# Editing a nanobody against a Shimia CopC domain-containing protein

The target is a CopC domain-containing protein from Shimia, and this sequence may be just one domain of it: MKFLATILSGALLTAGAAGAQEFNCTFPKQGVNSWIRGQIIVKFDPATQTASVFDSLINQEFGAPIAAKVSTNNDKRLTVRWRLRNVQTRLGFAPSIDYTLSYLKQTGQANANAIAPLVDEPTRSPFSPGQYSAGGSCAPR

The site combines strands, a helical stretch and loops, mixing hydrophobic and charged side chains. The binder is a nanobody (VHH), which starts as: QVQLVESGGGLVQVGGSLRLSCVVSGSTSFPYSRGWYRQAPGKRREMVADISVFESATYAGSVKGRFTISRDNAKKTSYLQMNNVKPEDTGVYYCRLISNGVYWGQGTQVTVSS

The two are predicted to dock like this:
Amino acid sequence: MKFLATILSGALLTAGAAGAQEFNCTFPKQGVNSWIRGQIIVKFDPATQTASVFDSLINQEFGAPIAAKVSTNNDKRLTVRWRLRNVQTRLGFAPSIDYTLSYLKQTGQANANAIAPLVDEPTRSPFSPGQYSAGGSCAPR
Amino acid sequence: QVQLVESGGGLVQVGGSLRLSCVVSGSTSFPYSRGWYRQAPGKRREMVADISVFESATYAGSVKGRFTISRDNAKKTSYLQMNNVKPEDTGVYYCRLISNGVYWGQGTQVTVSS
Repeated sequence: MKFLATILSGALLTAGAAGAQEFNCTFPKQGVNSWIRGQIIVKFDPATQTASVFDSLINQEFGAPIAAKVSTNNDKRLTVRWRLRNVQTRLGFAPSIDYTLSYLKQTGQANANAIAPLVDEPTRSPFSPGQYSAGGSCAPR
Repeated sequence: QVQLVESGGGLVQVGGSLRLSCVVSGSTSFPYSRGWYRQAPGKRREMVADISVFESATYAGSVKGRFTISRDNAKKTSYLQMNNVKPEDTGVYYCRLISNGVYWGQGTQVTVSS
């Protein structure tokens, strides 16, 4: 392989156009109004080692994808993180909510977590942070 | 309700250019993918171009280098710029949206004449 001889070839490619990858991540138990949405799309660009994310909550807040931080990227796992602020949903209001999505490359398994300090949600204590999790999977687009 | 409306179709000479537009009306919660498909008489509908919300575009091999897809999220519109058209580009062009569901336009005719 080594295509390490990257330059050559193997045709296979220039880094930029061929390298960027979009993953469709689904979390089937999540409802349409959950803090972790049931579908999250992640774009990862290996040439720049950057990521961006899009889901229906990000669409509501921004109308477009937002940057995500790559916290882990190795042969087995890609983990990305992003933060939303001042988010109003039918569940309540989150001054801040921090998301982590981790995807296992060999199996497609994914986990998403969200921590919302000081979330104002009628069914939750105001003295403890909202903590949410979801299991699911990602597949290349 | 969500509706997709194509415009810009018509008659164009071989080697000419045409720009198709597709406007989405109604509310969409997750407008991830917008695309263009075409169908010539007697043939199956085939993908022409697709563009993700990240503006990553893909094309059928037969149109690469001649057609360009783009999208304007604020106007809820996608565009297909068709350059250097050929007789085999003749057909009905349909726009498609993937969001919380899959939506199709009614189609617009493109006819390439010599």

On the target, the strands supply E22, Q39, I41, K43, S52, V53 and F54, the helical stretch S56 and N59, and the loops D55, G63, P65 and R141.

Numbering is sequential along each chain, with no antibody scheme. Below, residues belong to the nanobody unless marked as the target's. All structures and binding outcomes are predictions from a modeled interface, not measurements. Each trial edits the baseline, meaning the best design so far.

## Trial 1: S to T at position 52, E to G at position 55

In CDR2, S52 hydrogen-bonds to target E22, while E55 has no steady contact. The calculation favors the pair, which enters the baseline. T52 keeps the bond and also packs against target E22. Its extra methyl may help, as may removing a negative charge, but the effects aren't separated.

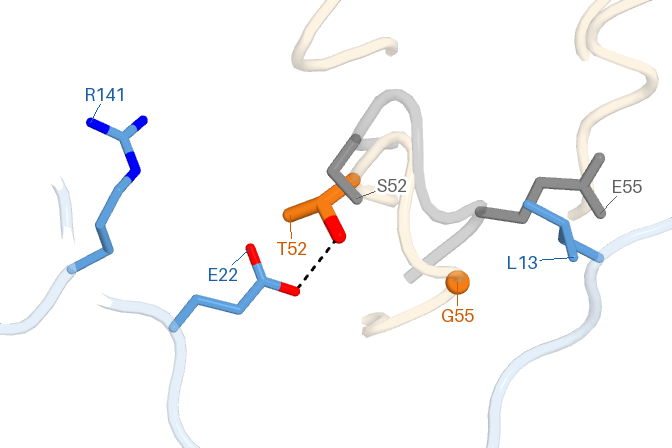
S to T at 52 and E to G at 55 with target E22 and R141 (old side chains gray, new orange, target blue). These views use one predicted model apiece and draw its polar contacts as dashes; the text goes by what most predictions agree on, which may be fewer bonds.

## Trial 2: S to I at position 29, R to M at position 34

In CDR1, S29 makes a backbone hydrogen bond to target N59, and R34 has no stable target partner. The edits are strongly disfavored, and no reliable pose emerges. Branched isoleucine might distort the loop, or R34 might support it internally.

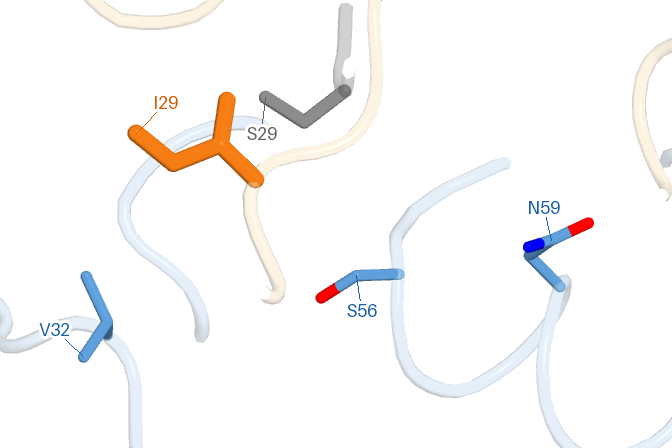
S to I at 29, with target S56 and N59.

## Trial 3: P to L at position 31, Y to W at position 32

CDR1's P31 rests on target F54 and N59, while Y32 starts out hydrogen-bonded to target E22 and R141 and packed against target I41. The calculation strongly disfavors this variant and cannot place it confidently. Losing both proline's rigidity and tyrosine's hydroxyl is a plausible cause.

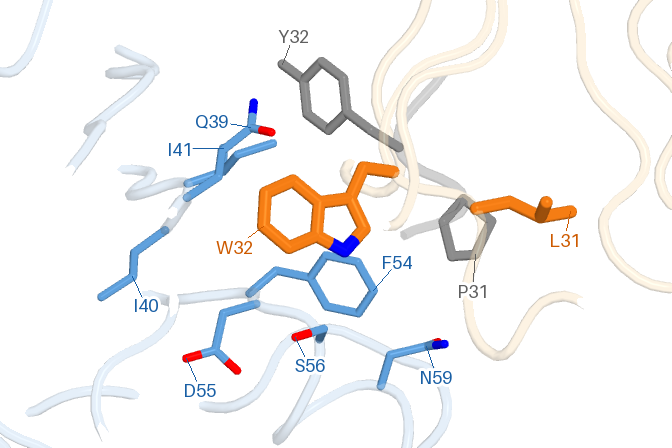
P to L at 31 and Y to W at 32, with target I41, F54 and N59.

## Trial 4: I to S at position 51, F to Y at position 54

I51 makes no steady contact, but CDR2's F54 nestles among target E22, I41, K43, S52, V53, F54 and P65. The pair is heavily disfavored, leaving the pose uncertain. The enclosed ring may have no room for a hydroxyl, or serine may weaken the nanobody's own packing.

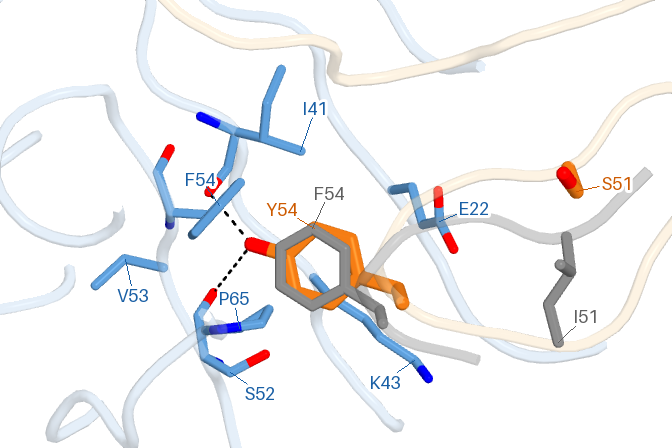
I to S at 51 and F to Y at 54, with target I41, K43 and P65.

## Trial 5: T to N at position 52, F to M at position 54

T52 engages target E22, and F54 fills the neighboring pocket. The calculation strongly disfavors replacing them and finds no dependable pose. Methionine is hydrophobic, but its flexible chain may substitute poorly for a flat ring, and asparagine could misalign the hydrogen bond.

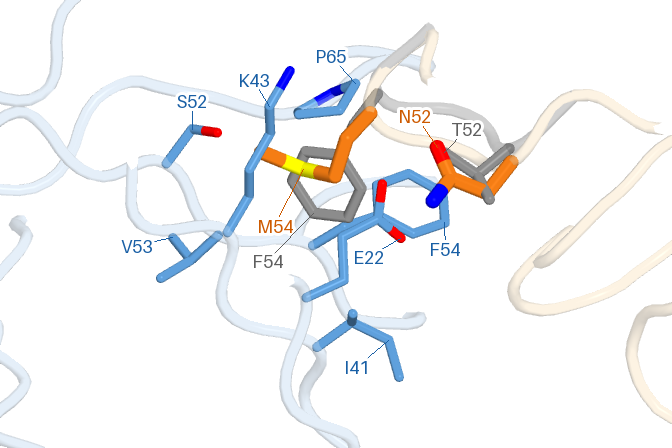
T to N at 52 and F to M at 54, overlaid on the baseline pose with target E22 and I41.

## Trial 6: S to L at position 29, Y to M at position 59

S29 has its backbone bond to target N59, while CDR2's Y59 has no lasting contact. This variant is disfavored. L29 keeps the bond and M59 gains no partner, so the contacts don't explain the result.

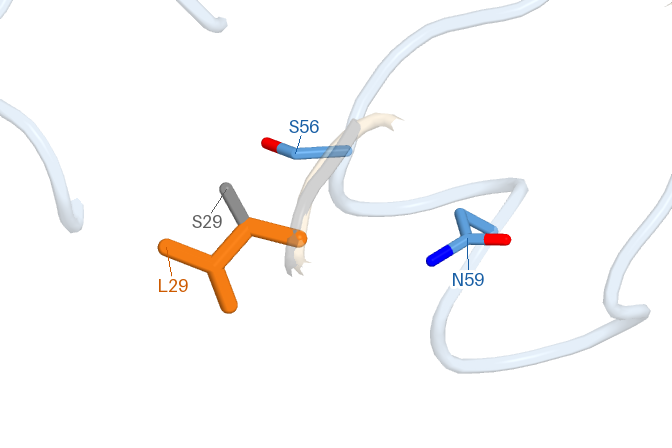
S to L at 29, with target S56 and N59.

## Trial 7: S to N at position 29, F to K at position 54, G to M at position 55

S29 bonds to target N59, F54 occupies the pocket, and G55 has no steady contact. The trio is strongly disfavored, with no trustworthy pose. Burying lysine's charge beside target I41 and K43 is a likely problem, though it isn't tested alone.

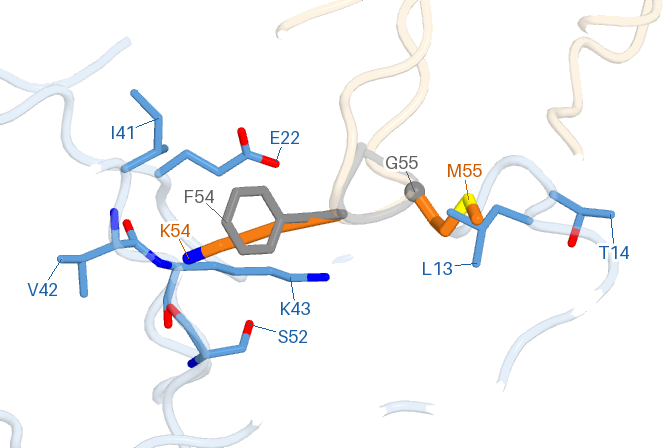
F to K at 54 and G to M at 55, overlaid on the baseline pose with target I41 and K43.

## Trial 8: F to N at position 30, G to E at position 55, S to T at position 56

CDR1's F30 lies across target Q39, I41, F54 and D55. G55 lacks a partner, and CDR2's S56 hydrogen-bonds to target E22. The calculation disfavors the set by a wide margin, and the pose is unresolved. Small, polar asparagine probably cannot cover the ring's patch, though either CDR2 edit could contribute.

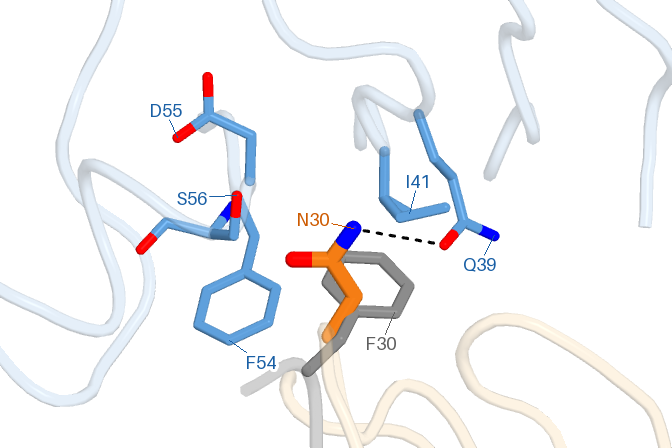
F to N at 30, with target Q39, I41 and F54.

## Trial 9: F to Q at position 30, S to N at position 56

F30 covers the patch around target I41, and S56 bonds to target E22. These edits are strongly disfavored. The pose shifts: Q30 trades the packing for a backbone hydrogen bond to target N59, and N56 touches target E22 without bonding. The new bond apparently cannot offset those losses.

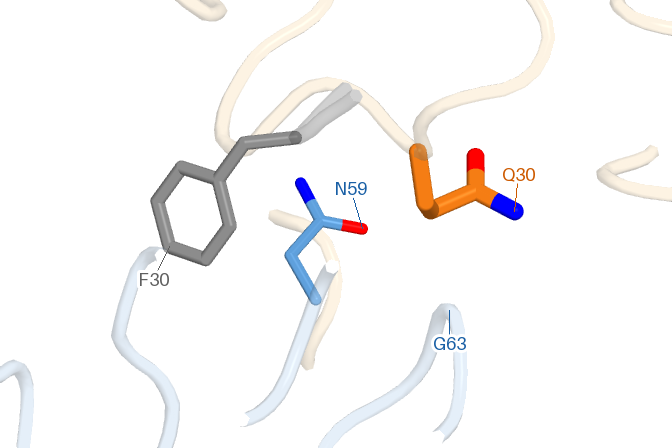
F to Q at 30 with target N59 and G63, the old binder overlaid on the new pose.

## Trial 10: P to S at position 31, S to T at position 56, I to L at position 98

P31 meets target F54 and N59, S56 meets target E22, and CDR3's I98 has no steady contact. The calculation heavily disfavors the combination and gives no reliable placement. Serine may loosen CDR1, or threonine's methyl may crowd the bond to target E22.

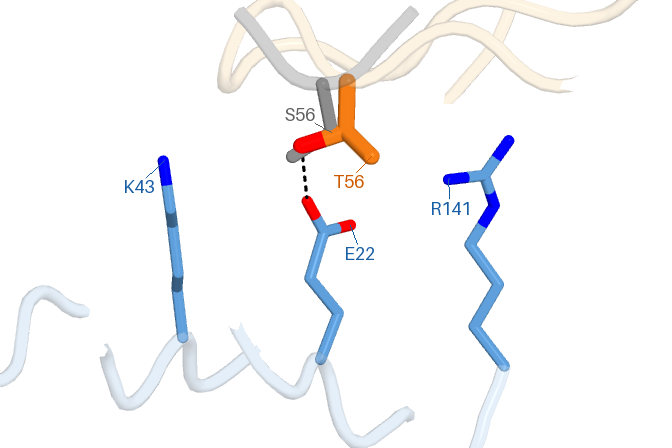
S to T at 56, with target E22, K43 and R141.

## Trial 11: I to S at position 51, G to Q at position 55

Neither CDR2 residue consistently touches the target. The pair is strongly disfavored, without a convincing pose, so direct contacts offer no explanation. Both variants carrying S51 fare badly, suggesting that I51 supports the loop from within.

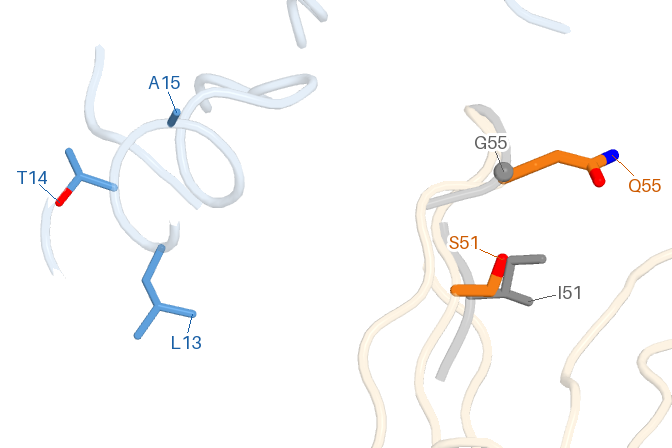
I to S at 51 and G to Q at 55, with target L13, T14 and A15.

## Trial 12: F to L at position 30, P to L at position 31, I to E at position 98

F30 and P31 share the surface around target F54, while I98 has no regular partner. The calculation disfavors this set. In a shifted pose, L30 keeps the ring's partners and E98 forms a salt bridge with target R141, but L31 only grazes target F54. T28 loses a backbone bond to target N59, and nanobody F54 loses contact with target F54. These losses seem to outweigh the added bridge.

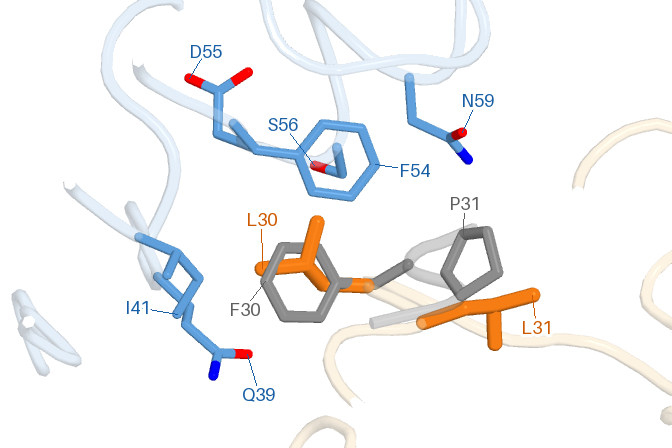
F to L at 30 and P to L at 31, with target I41, F54 and N59.

## Trial 13: T to V at position 28, G to L at position 55, N to D at position 100

CDR1's T28 makes a backbone bond to target N59, while G55 and CDR3's N100 make no steady contact. The trio is favored by the calculation and joins the baseline. V28 only brushes target N59, and L55 and D100 gain no partners, so contacts don't explain the improvement. Loop shape or overall charge may matter.

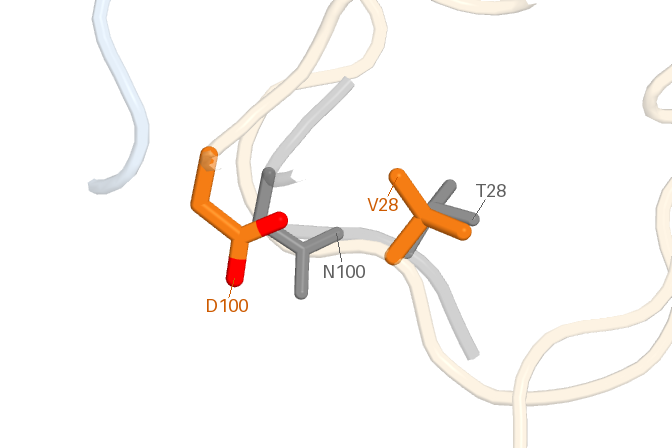
T to V at 28 and N to D at 100, with no target residue close enough to draw.

## Trial 14: Y to W at position 32, L to G at position 55, I to L at position 98

Y32 bonds to target E22 and leans on target I41 and R141, while L55 and I98 lack stable contacts. The edits are disfavored. W32 packs against target I41 and F54, and G55 and L98 find no partners. Nanobody F54 swaps target F54 for target V42, and S56 gains a backbone bond to target R141. Losing tyrosine's bond may be the main cost, although position 55 also reverts.

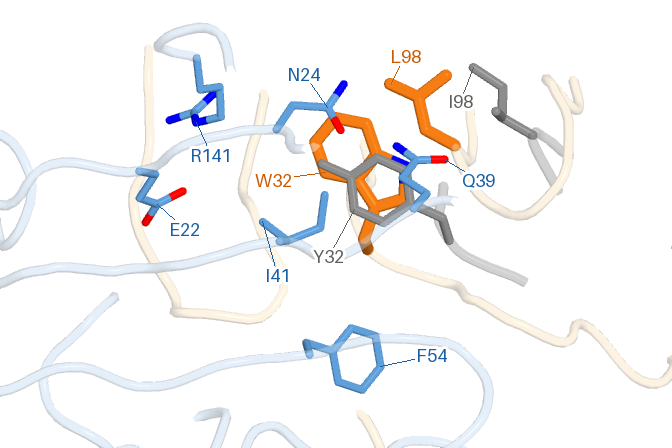
Y to W at 32 and I to L at 98, with target E22, I41 and R141.

## Trial 15: F to I at position 30, P to Y at position 31, V to A at position 53

F30, P31 and CDR2's V53 all touch target F54, with V53 also reaching target P65. The calculation strongly disfavors the edits and settles on no clear pose. The replacements are largely hydrophobic, so shape probably matters too.

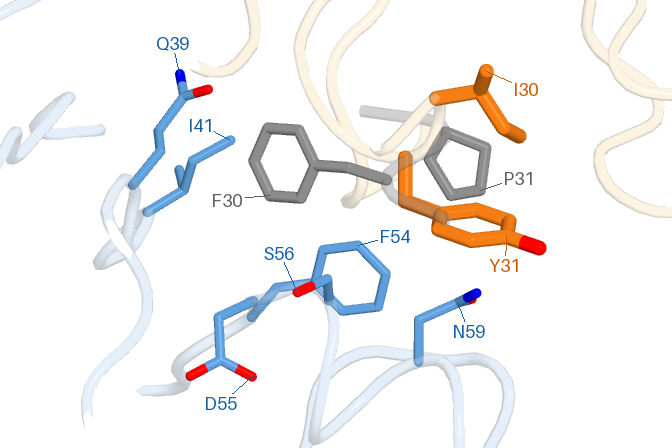
F to I at 30 and P to Y at 31, with target I41, F54 and N59.

## Trial 16: F to I at position 30, F to V at position 54, S to E at position 56

Both phenylalanines press against target I41 and F54, and S56 bonds to target E22. This variant is heavily disfavored and cannot be placed reliably. Smaller side chains likely leave gaps, while glutamate may repel target E22.

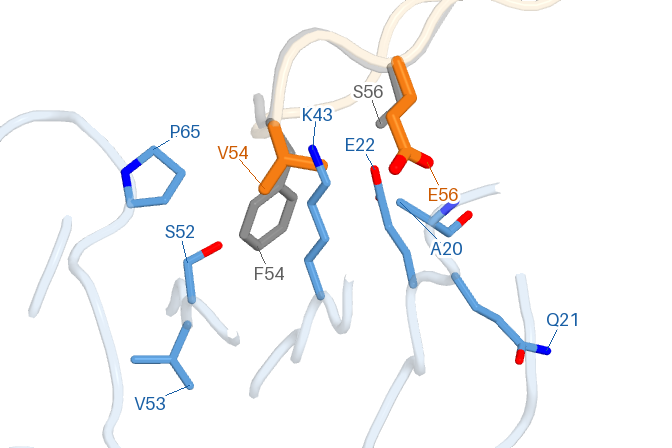
F to V at 54 and S to E at 56, overlaid on the baseline pose with target E22, K43 and P65.

## Trial 17: S to H at position 29, D to N at position 50, S to A at position 99

S29 bonds to target N59, CDR2's D50 forms a salt bridge with target R141, and CDR3's S99 skims target Q39. The calculation disfavors the set. H29 keeps the backbone bond, but N50 and A99 have no steady contacts, and T52 loses its packing against target R141. Neutralizing the bridge is the likeliest cause.

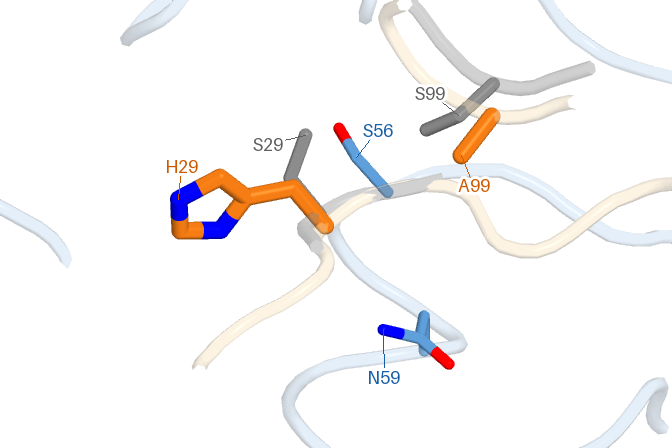
S to H at 29 and S to A at 99, with target S56 and N59.

## Trial 18: P to F at position 31, Y to W at position 32, T to Y at position 52

P31 touches target F54 and N59, while Y32 and T52 each engage target E22 and R141. The combination is strongly disfavored, with no credible pose. Three larger side chains may crowd the interface and disrupt the bonds to target E22.

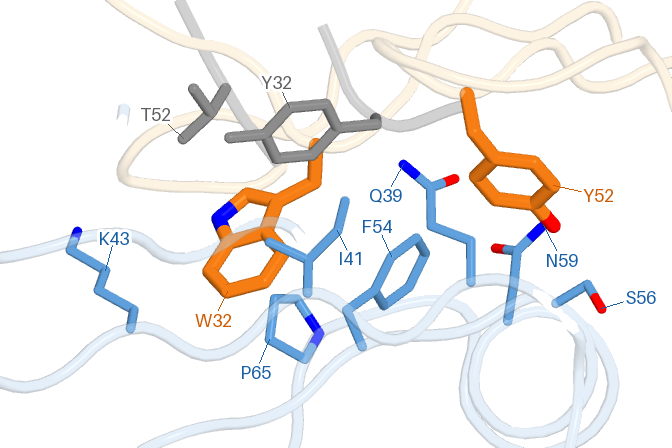
Y to W at 32 and T to Y at 52, with target I41, K43 and F54.

## The overall best design

The best design comes from trial 13 and carries V28, T52, L55 and D100: QVQLVESGGGLVQVGGSLRLSCVVSGSVSFPYSRGWYRQAPGKRREMVADITVFLSATYAGSVKGRFTISRDNAKKTSYLQMNNVKPEDTGVYYCRLISDGVYWGQGTQVTVSS

The calculation strongly favors it over the start, though its predicted interface is only moderately confident.

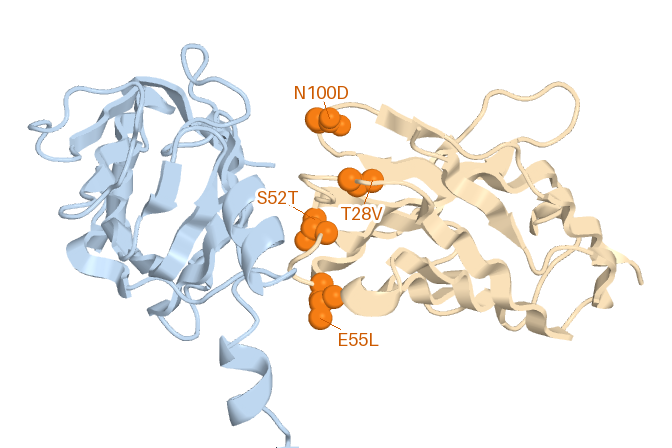
The final complex, with the target pale blue, the binder pale orange and side chains changed from the start as orange spheres.

## What this target wants from a binder

The predictions favor an interface carried by CDR1 and CDR2, although the grouped edits make each position's preference an inference. Phenylalanines at 30 and 54 cover the surface around target I41 and F54, supported by rigid P31 and hydrophobic V53. Hydroxyl-bearing Y32, T52 and S56 suit target E22, acidic D50 pairs with target R141, and small S29 makes a backbone bond to target N59.

The predictions disfavor variants that replace either phenylalanine or P31, put tryptophan at 32, neutralize D50 or put serine at 51. They favor keeping the central packing intact, with conservative edits at the interface and larger ones only at its margins.